Side-chain requirements of a minibinder against a putative pyridoxamine 5'-phosphate oxidase domain

The surface covered by this binder centres on a target loop carrying phenylalanine, proline and tryptophan in succession, with small residues, another tryptophan and several charged side chains nearby. It belongs to the pyridoxamine 5'-phosphate oxidase putative domain-containing protein from the Terrabacteria group. The binder is a helical miniprotein of 93 residues that meets this surface mainly through its third and fourth helices.

Target sequence: MLEKSTTLTKGLLEIMPDPQPVTIVSVEGNPAHVVNTWSDSVQVIDDQTFLIPAAGMRSIEADVQKKSSPLTIAFGSKKFAGTDGMGRGYHVHATGEFLASGEYFDQMKANFPWLREVLVVHVTDVEQKI

Starting binder sequence: SEAFRRMLEQILAALRREARRYGLDEAALEALIAELRAAGEAALRDPDADIHEFLQRLWYKVRDFFRTNGEGSKGKKGFKAFNRAMDEILENN

The two are predicted to dock like this:
């Protein structure tokens, strides 16, 4: 049974430490704006909030800050079983906030010395897709 | 710029120091240093290059080096020590 929730699910939290590519999509662009990061760079704050270290994410930053665009964030790992064999994947729908200072930035900077900004992700829903 | 080159060489020196302290392979270390130095010189020649994106790429390559070449917990410890050194270098530049 595929998970669907308004909070971060156990199944998603289990795959986050695996260093797989994470894709972040904003549909404001044509073509849509897409940026990538690593799953194990994510820091979870609570069941609806996580942090992503940002460098070079200027297109989605503009979309978020100027247009309040929602984000779709895709996670996946072939190392975990999904509902139909090996491979588990999620789409997270969220709003975002880019910060260049503050408690979340300082927390992220401690592990990512290159940090320009932190992307604070406010989860709207989580859908397991496989 | 000369400031970027000085910062890069400080980062590479910290990488060499911490990798040696934690016993990582010398040949792999020197190959990585040469690669990162060349990438830094290429970034200097590109007027559109973003220093933060370069530092992010460097950071991930160094992380992967410690993860792949570190034995047991030594890779993790070495990378944490490198991170602290890199943070200090960036704060002072």

Each mutant is made from the best design so far and compared with it. All structures and effects on binding come from computation, and none is measured.

The first mutant, Q56L, replaces a glutamine in binder helix 3 that rests against target A55 and W114. It is predicted to bind far worse. No reliable bound arrangement emerges, so there are no new contacts to inspect, but a branched, nonpolar side chain may be a poor substitute for a slender one with a polar tip.

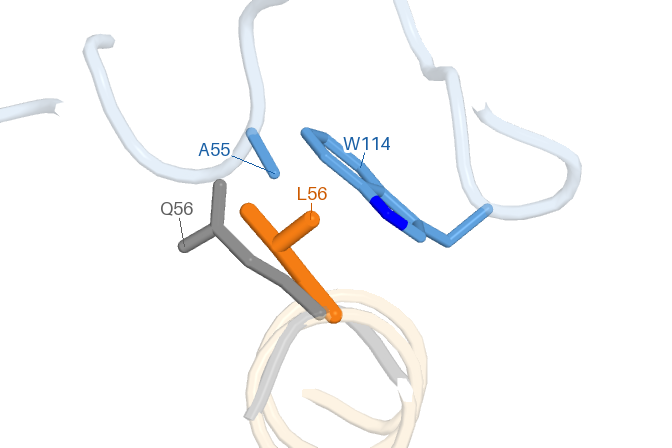
Q56L is laid onto the earlier pose, with the old side chain in gray, the new one in orange and target A55 and W114 in blue. These views use one predicted model apiece and draw its polar contacts as dashes; the text counts only contacts that most of the models share.

One turn along the helix, W59V changes the tryptophan that lies across target F112, P113 and W114. Computed binding drops sharply, and the binder cannot be placed with confidence. Valine is probably too small to cover the loop as the broad indole ring does.

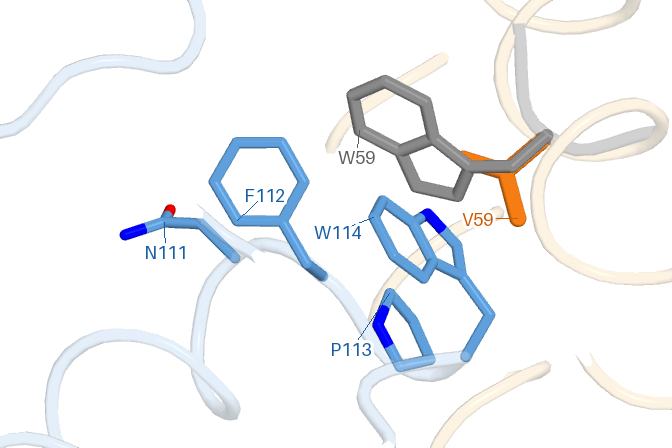
W59V is overlaid on the earlier pose beside target N111, F112, P113 and W114.

In helix 4, L90M alters a leucine in contact with target P113. The mutation is predicted to diminish binding greatly, leaving the complex ill-defined. Methionine is also hydrophobic, so leucine's shape or lower flexibility may be what matters.

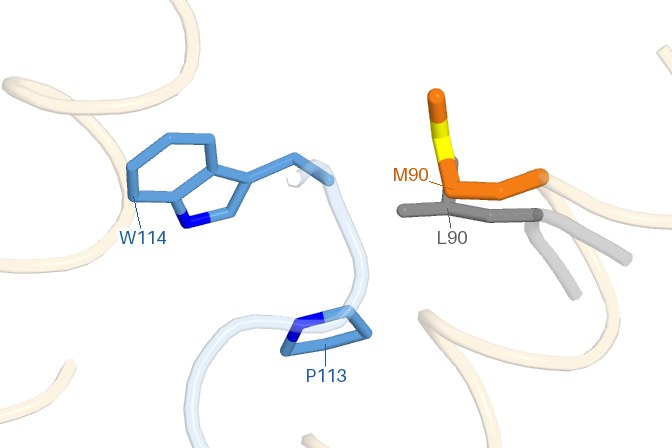
L90M is shown with target P113 and W114.

R63I exchanges a helix 3 arginine that forms a salt bridge with target D40. This mutant is predicted to bind much worse and has no dependable pose. Isoleucine offers neither the charge nor the reach to pair with the aspartate, which is a likely cause.

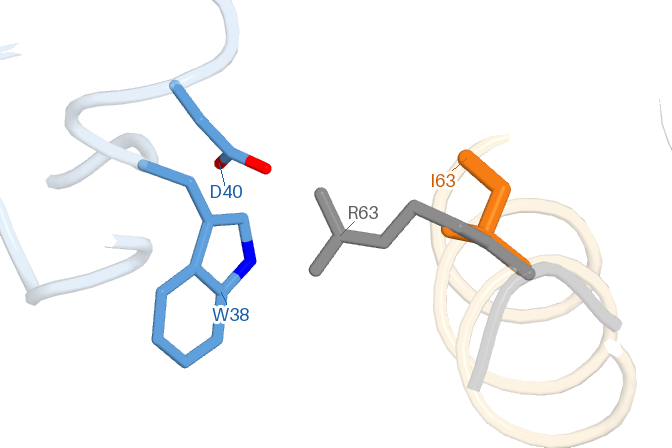
R63I is superimposed on the earlier pose near target W38 and D40.

L55V shortens a helix 3 leucine that only grazes target W114. Computed binding falls steeply, with no settled placement of the binder. So faint a contact does not explain the loss, though valine, which branches at its β-carbon, may destabilise the helix.

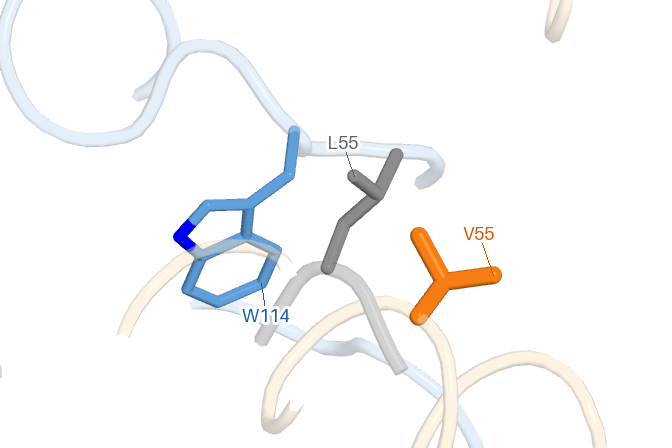
L55V appears next to target W114.

Still on the starting design, D87K reverses the charge of a helix 4 aspartate lying against target P113. It is predicted to boost binding greatly and is carried forward. The lysine touches both P113 and target A110. Elsewhere, binder H52 meets target A55 and binder N83 gains a hydrogen bond to the backbone of target N111, while the salt bridge from binder R67 to target D40 is lost. The longer side chain may seat helix 4 better along the loop. As the lysine forms no salt bridge, the role of its charge is unclear.

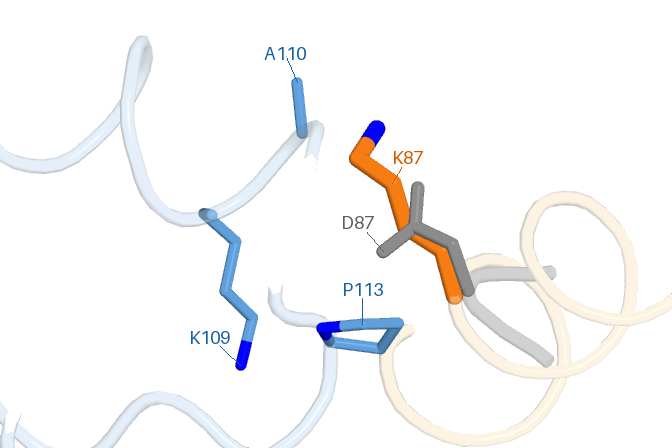
D87K is drawn with target K109, A110 and P113.

On this new background, Q56V replaces the glutamine beside target A55 and W114. Computed binding goes down. Valine keeps both contacts, binder R67 regains target D40 and binder L90 reaches W114, but binder D50 parts from target R58, and binder E53 from target A55 and G56. A short, branched residue may shift helix 3 enough to loosen its beginning.

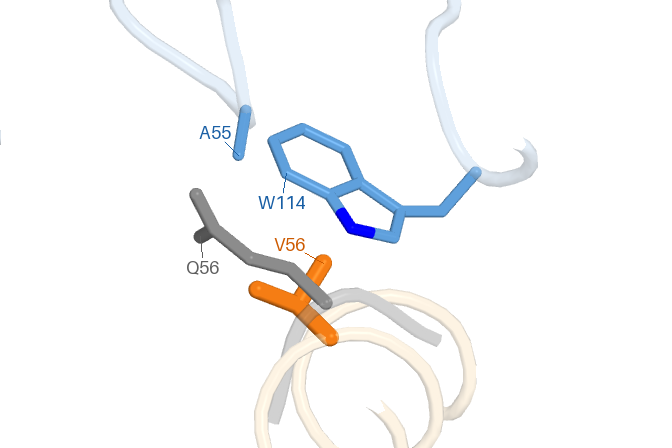
Q56V is shown beside target A55 and W114.

W59L puts leucine in place of the tryptophan covering target F112, P113 and W114. The mutant is predicted to bind far worse, and no credible complex results. Together with W59V, this suggests that a smaller aliphatic side chain cannot stand in for the ring.

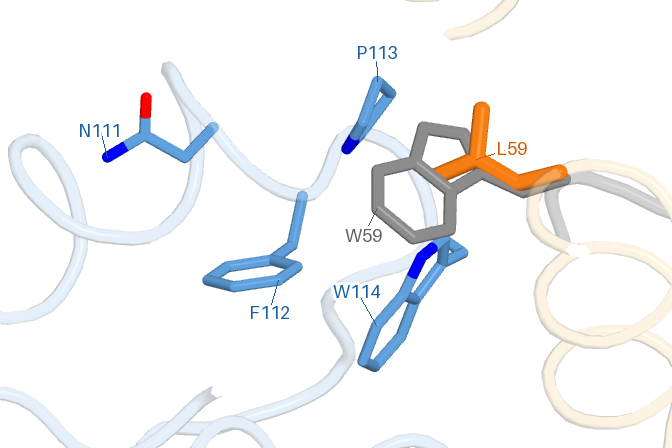
W59L is laid onto the earlier pose with target N111, F112, P113 and W114.

Q56E turns the glutamine against target A55 and W114 into its acidic counterpart. It is predicted to bind better, so the best design so far now carries D87K and Q56E. Glutamate keeps the same neighbours, while binder Y60 regains contact with target W114 and binder R67 again pairs with target D40. The three substitutions here suggest a preference for an unbranched side chain with a polar end, although the glutamate's own contacts do not explain its advantage over glutamine.

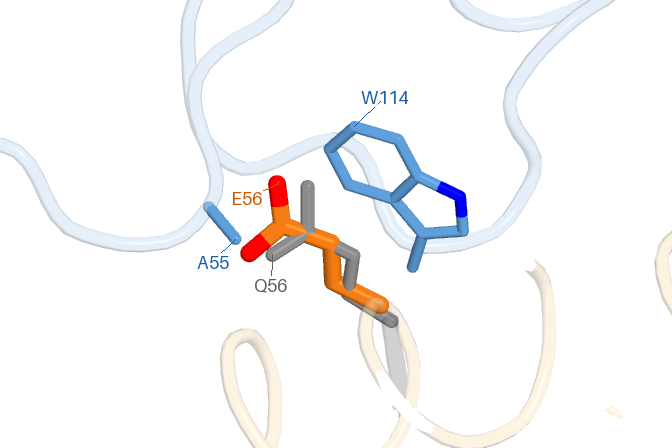
Q56E is pictured with target A55 and W114.

In the loop before helix 3, D50W replaces the aspartate that forms a salt bridge with target R58. Computed binding goes down a long way, and the binder's position becomes uncertain. Either the lost charge pair or the added bulk could be responsible.

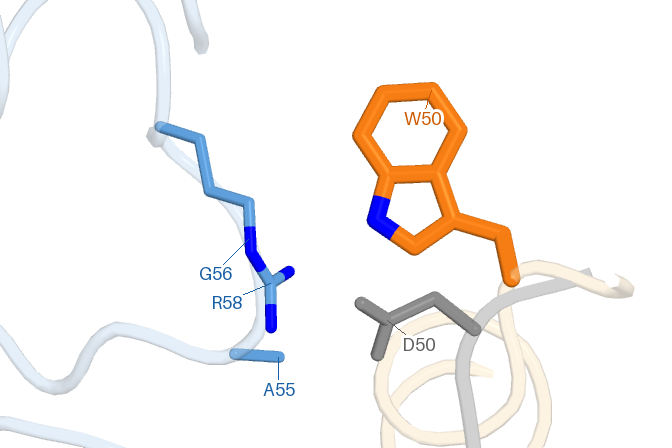
D50W is overlaid on the earlier pose near target A55, G56 and R58.

D50K gives the same partner of target R58 a positive charge. Predicted binding is essentially unchanged, and the mutation is not kept. The lysine lies against R58 despite their like charges, and binder E53 takes over the salt bridge, which may compensate. The aspartate therefore seems dispensable, making bulk the likelier problem in D50W.

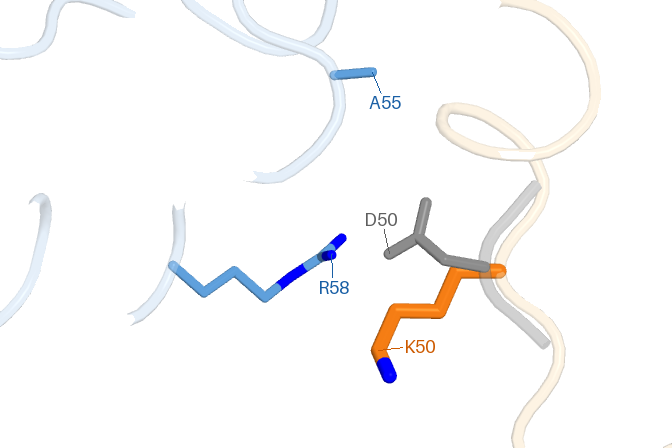
D50K is shown with target A55 and R58.

E53D removes one methylene from a helix 3 glutamate that rests on target A55 and G56. The change is predicted to diminish binding. Aspartate makes a hydrogen bond to the G56 backbone but gives up the close fit against both residues, suggesting that length matters here even when charge is preserved.

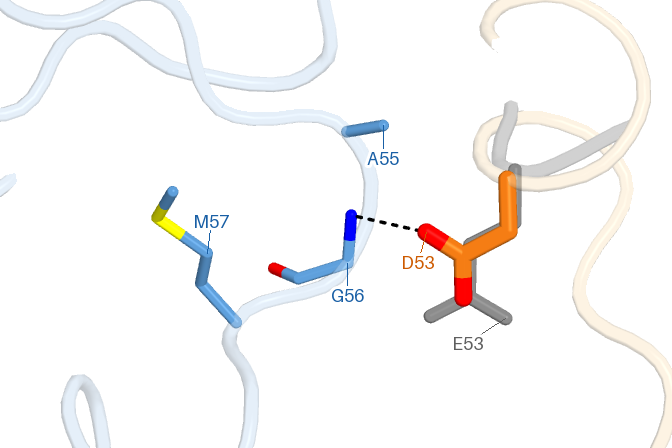
E53D appears alongside target A55, G56 and M57.

L8F enlarges a helix 1 leucine that has no persistent contact with the target. Computed binding stays about the same, and leucine is retained. The phenylalanine also stays clear of the interface, which probably accounts for the lack of effect.

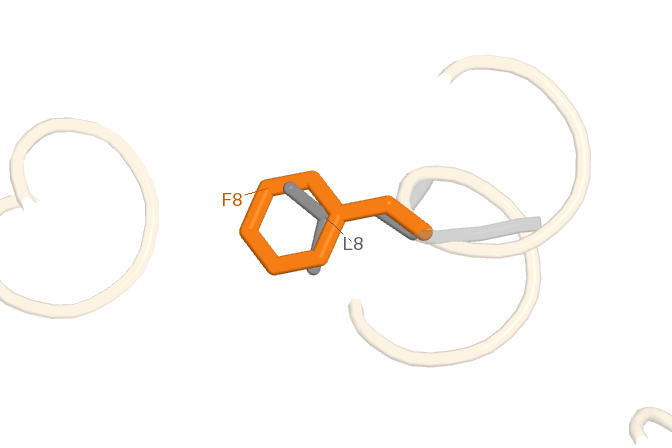
L8F is shown with no target residue near enough to draw.

N83M replaces the helix 4 asparagine that touches target P113 and hydrogen-bonds to the backbone of target N111. This mutant is predicted to bind far worse. Methionine merely brushes those residues, while binder Y60 loses target W114 and binder R67 loses target D40. The amide's hydrogen bond, which methionine cannot reproduce, may help to align the wider interface.

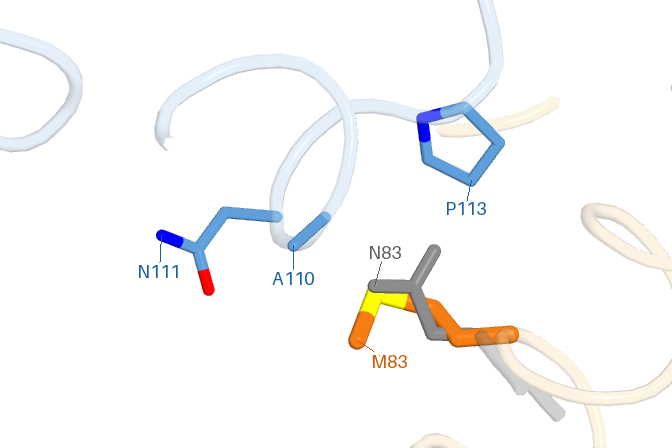
N83M is drawn with target A110, N111 and P113.

W59Y substitutes another aromatic residue for the tryptophan on target F112, P113 and W114. Computed binding declines. Tyrosine retains all three contacts and adds a hydrogen bond to the backbone of target N111. An aromatic ring thus appears sufficient to hold the pose, but tryptophan's larger face probably covers the loop better.

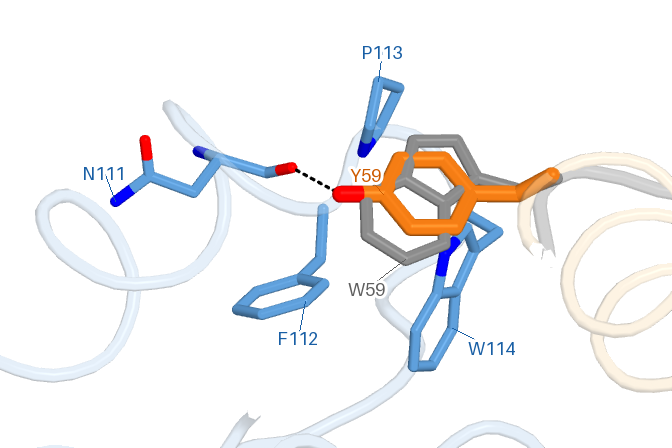
W59Y is shown against target N111, F112, P113 and W114.

Y60W changes a helix 3 tyrosine that contacts target W38 and W114 and hydrogen-bonds to target S41. It is predicted to bind worse. Of these partners the tryptophan keeps only W38, and binder R67 separates from target D40. The site seems to suit both the size of tyrosine and its hydroxyl group.

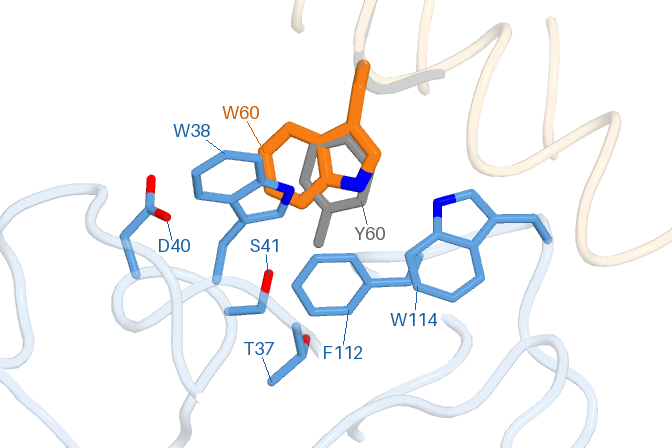
Y60W is pictured among target residues including W38, D40, S41 and W114.

L55I swaps in an isomer of the helix 3 leucine, which in the best design so far sits against target W114. The mutation is predicted to diminish binding. Isoleucine hardly reaches W114, binder H52 loses its hydrogen bond to that residue's backbone, and binder E53 leaves target A55. As with valine, β-branching may disturb the local fit of the helix.

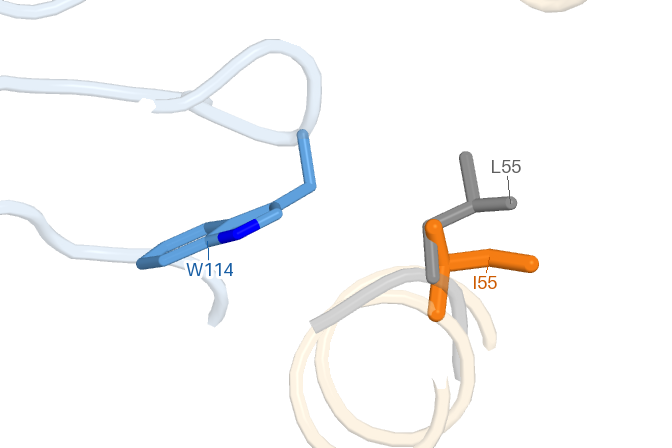
L55I is shown next to target W114.

The best design overall carries Q56E and D87K. It is predicted to bind far better than the starting design, and its interface is modelled with confidence.

Final binder sequence: SEAFRRMLEQILAALRREARRYGLDEAALEALIAELRAAGEAALRDPDADIHEFLERLWYKVRDFFRTNGEGSKGKKGFKAFNRAMKEILENN

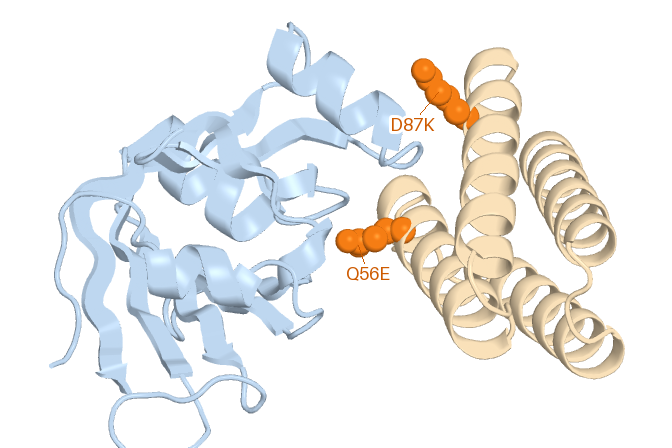
The whole final complex shows the target in pale blue and the binder in pale orange, with the side chains from Q56E and D87K as orange spheres.

The predictions favor a binder that closely covers the target loop from N111 to W114. Helix 3 supplies a large aromatic face at W59, leucine at position 55, an unbranched polar side chain at 56, preferably glutamate, and Y60 to link target W38, S41 and W114. Helix 4 surrounds target P113 with the hydrogen-bonding N83, a long lysine at 87, L90 and the untested M86. Around this core, the predictions favor binder R63 opposite target D40 and the full length of binder E53 against target A55 and G56, whereas binder position 50 tolerates either charge. They disfavor β-branched residues at binder position 55, branched hydrophobic ones at 56 and 63, smaller side chains at 59, tryptophan at 50 or 60, and methionine at 83 or 90.